The binder covers a patch of a bacterial DUF4258 domain-containing protein where helices, a strand and short loops meet. Two leucines and a valine give this target surface a hydrophobic area, bordered by acidic side chains, while a methionine and two lysines lie farther along. The binder is a helical minibinder of 94 residues that makes most of its contacts through its second helix. All structures and binding effects described here are computed, not measured.

Target sequence: MSKEPFKRSDALKFARRLLDEGSVVLKQHAKDRMKERRLATTDIENIIEGGFINSEGEQRDGRWTYVIETPRMGLAVAFRCDEAGEAHELVIVSVWRKS

Starting binder: SEKEKLLNKYKKDLKSDVKKLMKKYDKKYKKAEKAGNLKEFREKDAKKARKQFRKMFWDILDKALHAGSSYEQIEELEALKDELSKGFEEVLNQ

In silico complex, binder last:
Amino acid sequence: MSKEPFKRSDALKFARRLLDEGSVVLKQHAKDRMKERRLATTDIENIIEGGFINSEGEQRDGRWTYVIETPRMGLAVAFRCDEAGEAHELVIVSVWRKS
Amino acid sequence: SEKEKLLNKYKKDLKSDVKKLMKKYDKKYKKAEKAGNLKEFREKDAKKARKQFRKMFWDILDKALHAGSSYEQIEELEALKDELSKGFEEVLNQ
């Protein structure tokens, strides 16, 4: 059972825990943006560790996506959940600089 | 080609880095097993090890992405990372 959408504070806690545990993958779109815009994995780490989730999750293609952001940067993440609905893997969907 | 030489260097560096990490945590595992502390190993050391593995791979991924590596070259690095991850998890879960 998915427990999504997670509350904003829970989603942020899960993202930080999964990053710290190394349970994180990058989708191809995120890698494309990093190559095109010269973004580094350090930017992703900094957003997760120092950012906030300011909006409710949005459902895209049957999956909940959350935006973690700082004043300068944005990060779209999703979770893969186990049978109990607990997040076990963080998926980095996209990363960008704010204008 | 020069691009293939660079990719092979990244692969070699990843293999070397992960091999060193595997040796480190194999020693820690065996010490914890002898001391009856495998619960602590799984709760602390194994989590640190997985974080270190991710950081090692991400450092190489950054280099490859910014050196202009192709789509296919990045996929090769990720496939190698996945292969090494299996061996690494075997060390952590002895």
């Amino acid at each position: 059972m998915s427990k999504e959408p997670f509350k904003r504070s829970d989603a942020l806690k899960f993202a930080r825990r999964l990053l710290d545990e190394g349970s994180v993958v990058l989708k191809q779109h995120a890698k494309d943006r990093m190559k095109e815009r010269r973004l580094a994995t350090t930017d992703i780490e900094n957003i997760i560790e120092g950012g906030f989730i300011n909006s409710e999750g949005e459902q895209r293609d049957g999956r909940w996506t959350y935006v973690i952001e700082t004043p300068r940067m944005g990060l779209a993440v999703a979770f893969r959940c186990d049978e109990a609905g607990e997040a076990h893997e963080l998926v980095i969907v996209s990363v960008w600089r704010k204008s | 080609s020069e691009k293939e030489k660079l990719l092979n260097k990244y692969k070699k560096d990843l293999k070397s880095d992960v091999k060193k990490l595997m040796k480190k945590y194999d020693k820690k595992y065996k010490k914890a097993e002898k001391a009856g502390n495998l619960k602590e190993f799984r709760e602390k050391d194994a989590k640190k090890a997985r974080k270190q593995f991710r950081k090692m791979f991400w450092d190489i991924l950054d280099k490859a992405l910014h050196a202009g590596s192709s789509y296919e070259q990045i996929e090769e690095l990720e496939a190698l990372k996945d292969e090494l991850s299996k061996g690494f998890e075997e060390v952590l879960n002895q």

Each step mutates the best design so far, initially the starting binder, and is compared with it. Mutations are carried forward only where stated.

## Step 1: Trp58 and His66

In the binder's second helix, Trp58 rests against target Leu19, Val24, Leu26, Thr41 and Glu45, while His66 touches target Ala40 and hydrogen-bonds to the Leu39 backbone. What follows from mutating tryptophan 58 to valine and histidine 66 to glutamine?

Predicted affinity decreases sharply, and the binder cannot be placed reliably. Valine is probably too small to replace the indole ring, although either mutation could contribute.

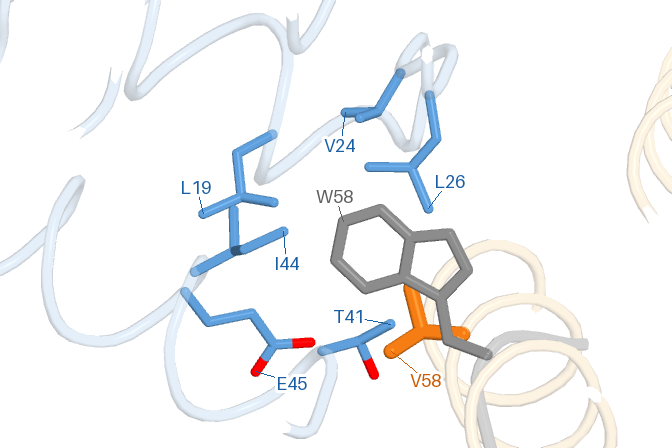
Tryptophan 58 (gray) to valine (orange), with target residues including Leu19, Val24 and Leu26 in blue. Throughout, dashed lines are the polar contacts of just the one model drawn; the description keeps to bonds found in a majority of the models.

## Step 2: Trp58

Can the same hydrophobic area accommodate tryptophan 58 to methionine on its own?

This mutation is predicted to diminish binding greatly, leaving no dependable model of the complex. Methionine is nonpolar too, so the ring's broad, rigid shape seems to matter.

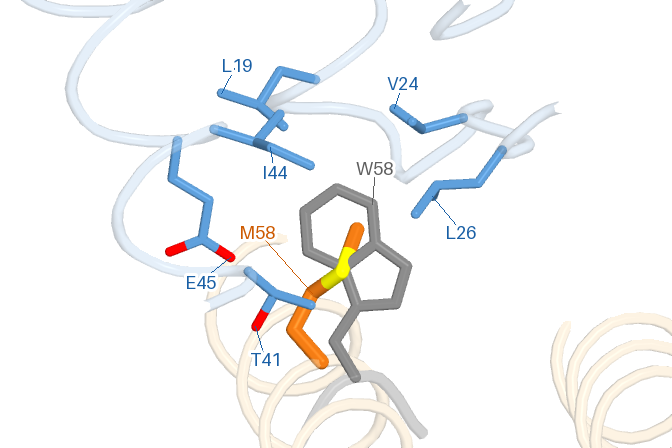
Tryptophan 58 to methionine, beside target Leu19, Val24, Leu26 and Thr41.

## Step 3: His66

What does histidine 66 to glutamate do, given the histidine's contacts with target Leu39 and Ala40?

Predicted affinity is about the same. Glu66 makes no lasting contact, and other contacts shift, with binder Leu65 and Tyr71 reaching target Lys35. The histidine's interactions appear dispensable, or are offset by these shifts.

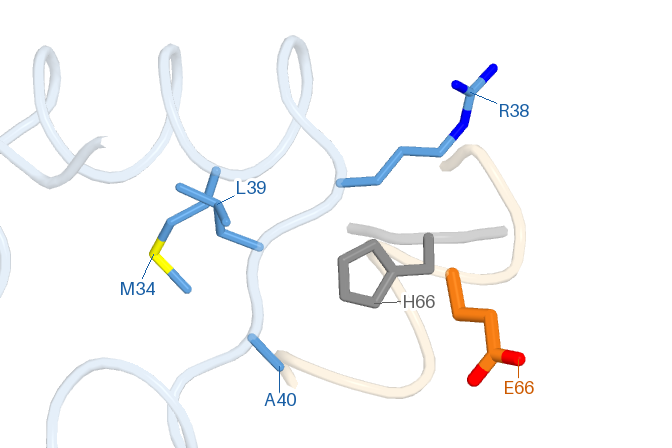
Histidine 66 to glutamate, near target Arg38, Leu39 and Ala40.

## Step 4: Trp58 and His66

How does tryptophan 58 to isoleucine, over the target's hydrophobic area, fare together with histidine 66 to glutamate, beside its loop?

Predicted affinity is far lower, and the bound arrangement is uncertain. Since Glu66 alone is tolerated, isoleucine is the likely cause, presumably covering too little surface.

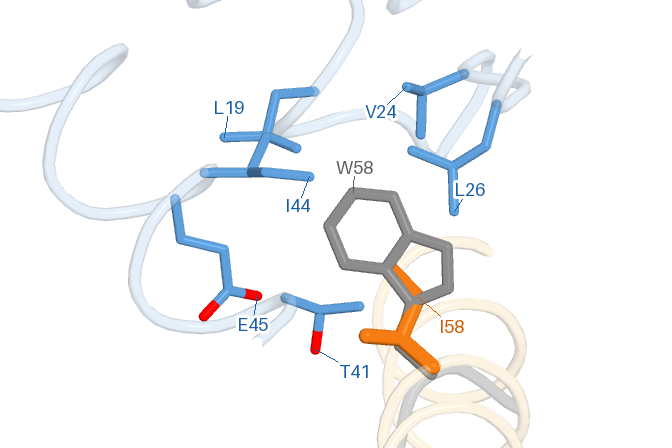
Tryptophan 58 to isoleucine, overlaid on the earlier pose near target Leu19, Val24 and Leu26.

## Step 5: Leu65 and Glu78

Binder Leu65 touches target Met34, and Glu78, in the third helix, lies against target Lys31 in a salt bridge. What comes of leucine 65 to alanine with glutamate 78 to serine?

Predicted affinity decreases steeply, and no trustworthy placement emerges. The shorter side chains probably sacrifice both nonpolar contact and a charge pair, but their effects cannot be separated.

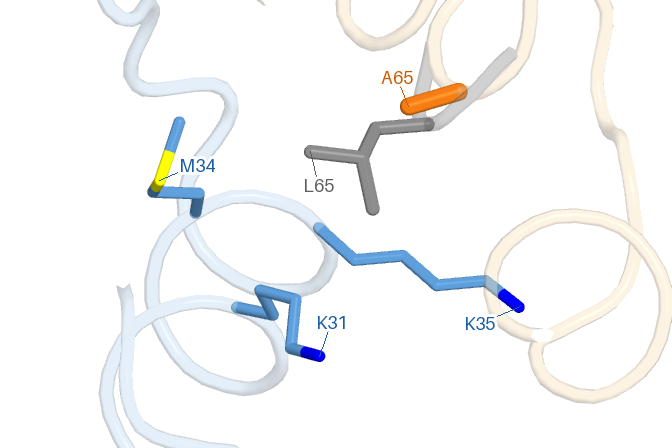
Leucine 65 to alanine, overlaid on the earlier pose near target Lys31, Met34 and Lys35.

## Step 6: Arg50 and Lys55

In the second helix, Arg50 only grazes target Glu21 and Gly22, whereas Lys55 pairs with target Glu45. What is the effect of arginine 50 to glutamate plus lysine 55 to serine?

The pair is predicted to diminish binding. Glu50 remains marginal, and Ser55 loses the salt bridge. Both mutations make the binder more negative near acidic target residues, which may explain the decline.

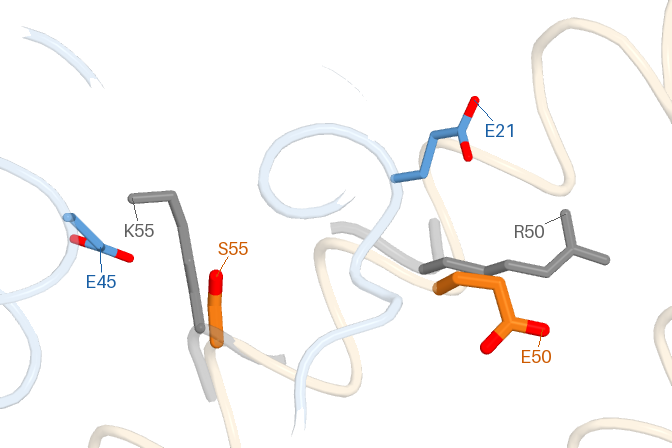
Arginine 50 to glutamate and lysine 55 to serine, with target Glu21 and Glu45.

## Step 7: Arg54 and Glu78

Arg54, in the second helix, touches target Leu19, Gly22 and Val24, hydrogen-bonds to the Leu19 backbone and pairs with Glu45. What if arginine 54 to methionine accompanies glutamate 78 to arginine, opposite target Lys31?

Predicted affinity is much lower, with no reliable structure to inspect. Repulsion between Arg78 and target Lys31 is plausible, though the mutation at 54 may also contribute.

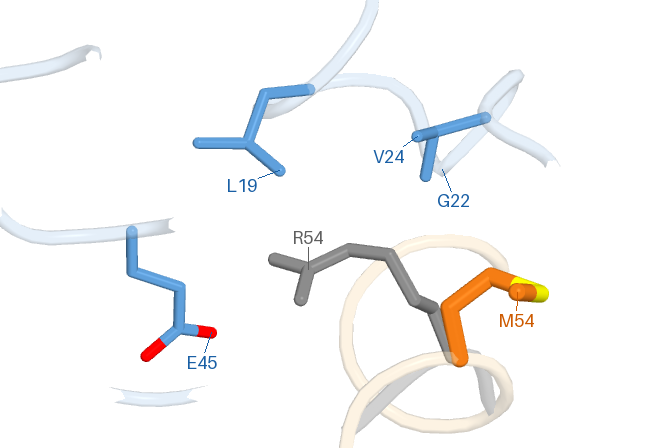
Arginine 54 to methionine, overlaid on the earlier pose near target Leu19, Gly22, Val24 and Glu45.

## Step 8: Tyr71

Tyr71, in the binder's third helix, leans on target Gln28. How does tyrosine 71 to lysine compare?

Predicted affinity increases, and Lys71 joins the best design so far. It still touches Gln28, so the contacts do not explain the gain. Longer-range attraction to target Asp32 is one possibility.

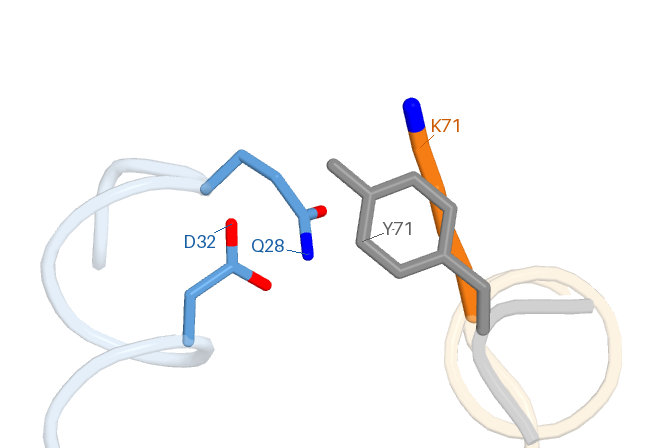
Tyrosine 71 to lysine, with target Gln28 and Asp32.

## Step 9: Trp58 and Leu65

Trp58 now touches target Leu19, Val24, Thr41, Ile44 and Glu45, and Leu65 still meets target Met34. What results from tryptophan 58 to methionine with leucine 65 to isoleucine?

Together they are predicted to diminish binding severely. Ile65 reaches target Lys31, Met34 and Lys35, while Met58 contacts only target Val24, Leu26 and Thr41. Given step 2, losing the ring is probably the main cost.

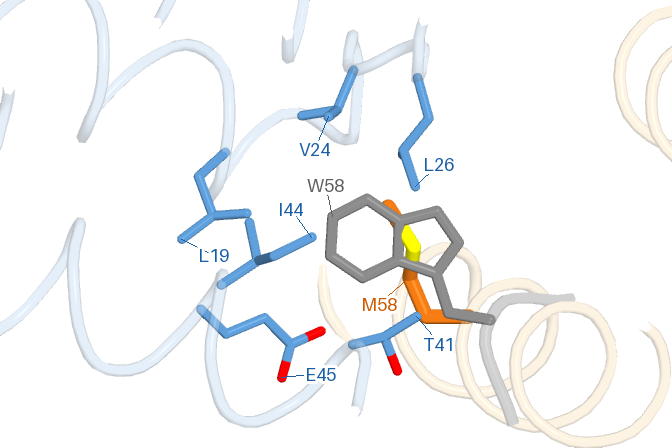
Tryptophan 58 to methionine, among target Leu19, Val24, Leu26, Thr41 and Ile44.

## Step 10: Ser70 and Glu78

Ser70, in a binder loop, brushes target Lys35, and Glu78 pairs with target Lys31. What happens with serine 70 to phenylalanine and glutamate 78 to aspartate?

Predicted affinity is lower. Phe70 hardly engages the target, and Asp78 keeps the salt bridge but no longer lies against Lys31. Shorter reach at 78 or an exposed ring at 70 could be responsible.

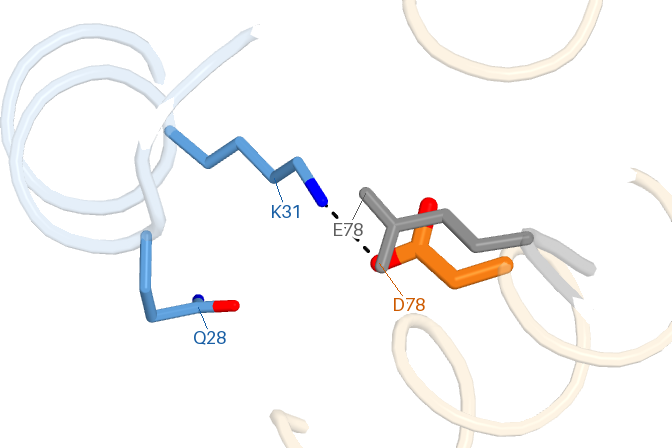
Glutamate 78 to aspartate, with target Gln28 and Lys31.

## Step 11: Lys51 and Lys55

These second-helix lysines form salt bridges with target Asp20 and Glu45, respectively. How does the design respond to lysine 51 to phenylalanine and lysine 55 to glutamate?

Its predicted affinity decreases. Phe51 touches Asp20 without complementing its charge, and Glu55 puts a negative charge close to Glu45. This acidic border seems to prefer positive partners here.

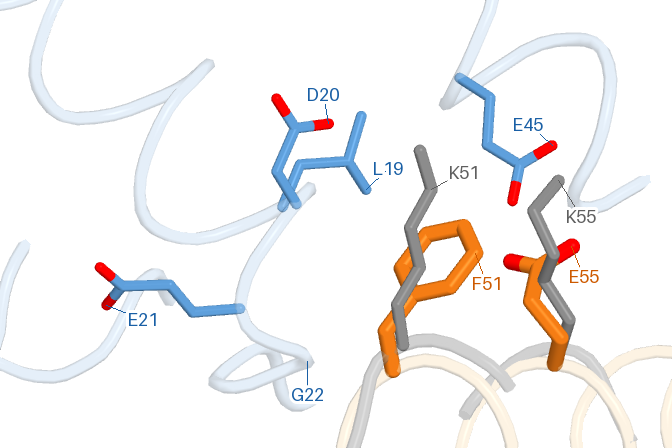
Lysine 51 to phenylalanine and lysine 55 to glutamate, near target Asp20 and Glu45.

## Step 12: Lys47

In the best design so far, Lys47 of the second helix just skims target Asp20 and Glu21. What does lysine 47 to methionine do?

Predicted affinity hardly moves. Met47 makes only glancing contact with Asp20, suggesting that this edge position contributes little.

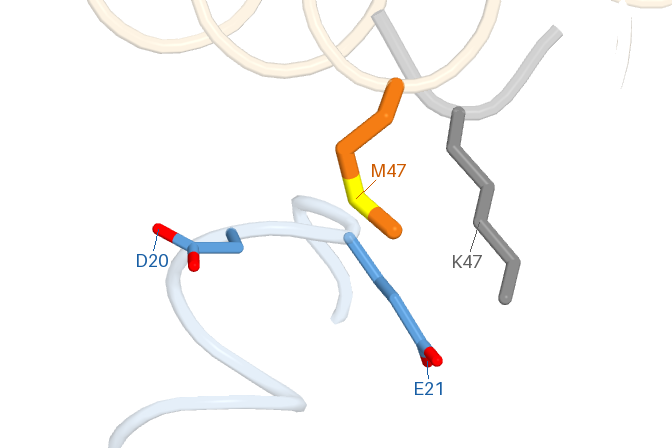
Lysine 47 to methionine, with target Asp20 and Glu21.

## Step 13: Binder Lys31

The binder's own Lys31, in its first helix, has no consistent target contact. What follows from lysine 31 to glutamate?

The charge reversal leaves predicted affinity essentially unchanged. Glu31 also finds no partner, and is probably too distant to matter.

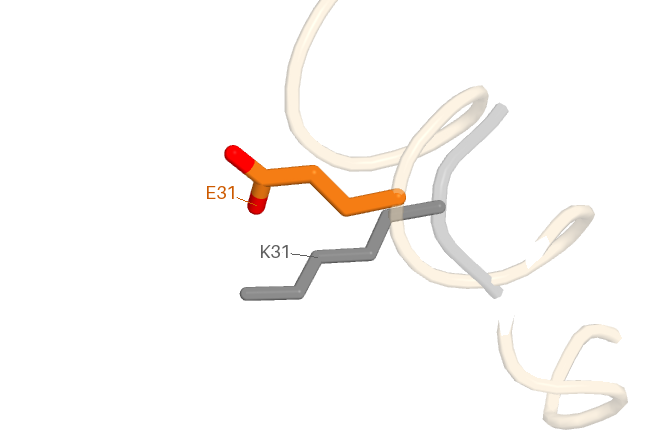
Binder lysine 31 to glutamate, with no target residue close enough to draw.

## Step 14: Lys47 and Trp58

Lys47 sits at the target's acidic edge, and Trp58 covers its hydrophobic area. How does lysine 47 to arginine combine with tryptophan 58 to asparagine?

Predicted affinity decreases. Arg47 gains a salt bridge to target Asp20, but Asn58 touches only target Thr41, and binder Lys55 loses its salt bridge. The uncovered nonpolar surface likely outweighs the new charge pair.

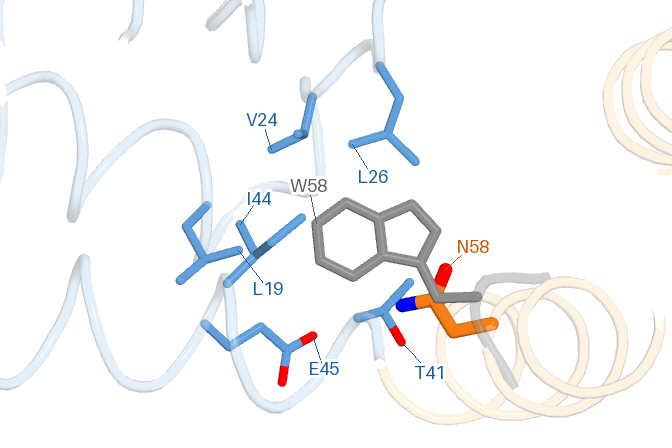
Tryptophan 58 to asparagine, near target Leu19, Val24, Thr41 and Ile44.

## Step 15: Lys51 and Ser70

Lys51 pairs with target Asp20, while Ser70 scarcely reaches target Lys35. What is the effect of lysine 51 to leucine with serine 70 to tyrosine?

Predicted affinity is far lower. Leu51 touches Asp20 without a salt bridge, and Tyr70 has no stable contact. The lost charge pair may matter, but the contacts do not fully explain so large a drop.

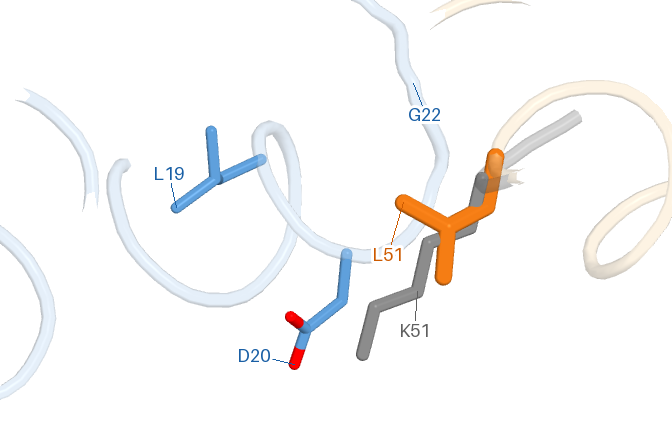
Lysine 51 to leucine, with target Leu19, Asp20 and Gly22.

## Step 16: Arg54 and Glu78

Arg54 and Glu78 form salt bridges with target Glu45 and Lys31, respectively. What comes of arginine 54 to glutamate and glutamate 78 to phenylalanine?

The combination is predicted to diminish binding greatly, and the binder's position becomes uncertain. Neither salt bridge can persist, and Glu54 may repel Glu45, so both mutations are suspects.

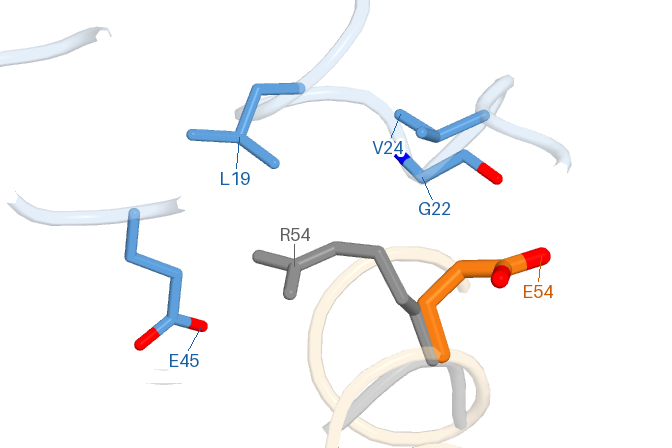
Arginine 54 to glutamate, overlaid on the earlier pose near target Leu19, Val24 and Glu45.

## Step 17: Asp62 and Ser69

Asp62, in the second helix, touches target Ala40 and Thr41 and hydrogen-bonds to the threonine's backbone and side chain. The backbone of binder loop residue Ser69 hydrogen-bonds to target Lys35. How do aspartate 62 to glutamate and serine 69 to leucine fare?

They are predicted to boost binding, and both are carried forward. The hydrogen bonds persist, and binder Leu65 gains contact with target Lys31 and Lys35. Binder His66 trades target Ala40 for Arg38, and Trp58 loses touch with target Glu45. The helix may sit more favorably, though neither mutation can be credited alone.

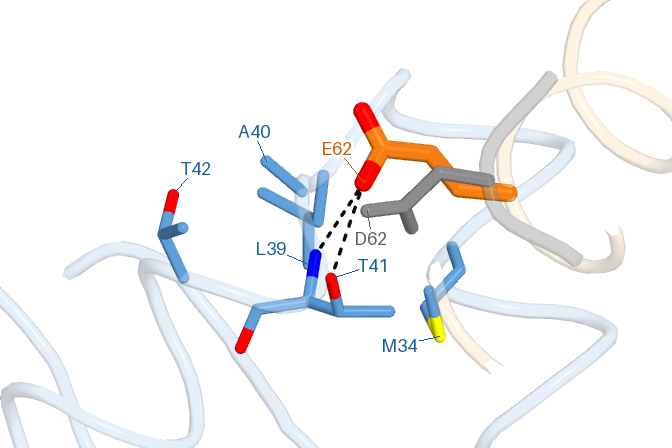
Aspartate 62 to glutamate, near target Leu39, Ala40 and Thr41.

## Step 18: Arg54 and Met56

Arg54 now touches target Gly22, hydrogen-bonds to the Leu19 backbone and pairs with Glu45. Met56, on the same binder helix, has no regular target contact. What happens with arginine 54 to leucine and methionine 56 to isoleucine?

Predicted affinity is higher, and both mutations are kept. Leu54 gives up the polar interactions and rests on target Gly22 and Val24, Ile56 stays out of the interface, and Trp58 regains target Glu45. Leucine may extend the hydrophobic contact beside the tryptophan, although Ile56 could contribute from within the binder.

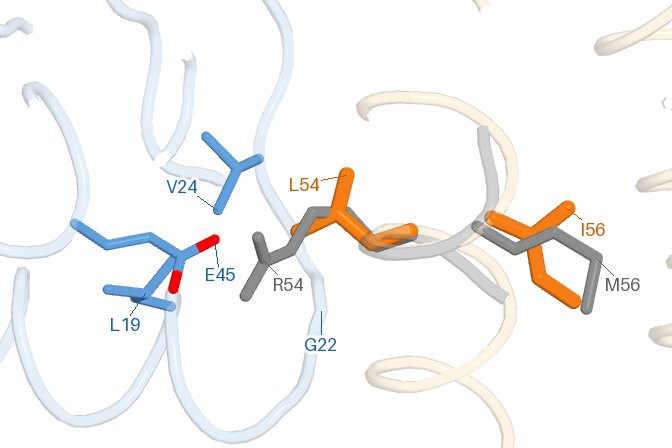
Arginine 54 to leucine and methionine 56 to isoleucine, with target Leu19, Gly22, Val24 and Glu45.

## The overall best design

The design from step 18 ranks highest, with a confidently modelled interface and far higher predicted affinity than the start. It differs from the starting binder by Leu54, Ile56, Glu62, Leu69 and Lys71.

Final binder: SEKEKLLNKYKKDLKSDVKKLMKKYDKKYKKAEKAGNLKEFREKDAKKARKQFLKIFWDILEKALHAGLSKEQIEELEALKDELSKGFEEVLNQ

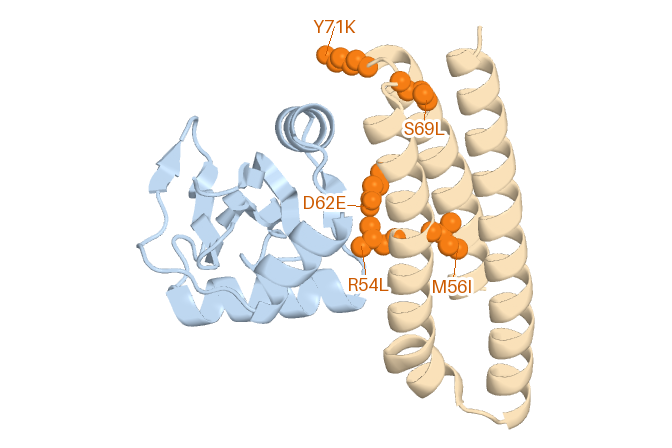
The final complex, with the target pale blue, the binder pale orange and side chains that differ from the start as orange spheres.

## What this target wants from a binder

The predictions most clearly favor tryptophan at binder position 58, spread over target Leu19, Val24, Leu26 and Ile44. Around it, they favor a carboxylate at 62 to hydrogen-bond with target Thr41 and leucine at 65 against target Met34. Leucine at 54 suits the surface by target Val24, though its support, like that for Glu62, comes from a paired mutation.

Toward the edges, the favored designs keep lysines at 51 and 55 near target Asp20 and Glu45, and glutamate at 78 opposite target Lys31, again on evidence from pairs. Lysine is preferred to tyrosine at 71, while binder positions 31, 47 and 66 tolerate the single mutations tried.

The predictions argue against smaller side chains at 58, even hydrophobic ones. More tentatively, they disfavor negative charges facing the target's acidic border, aromatic rings at 70, and giving up the complementary charges at 51, 55 and 78.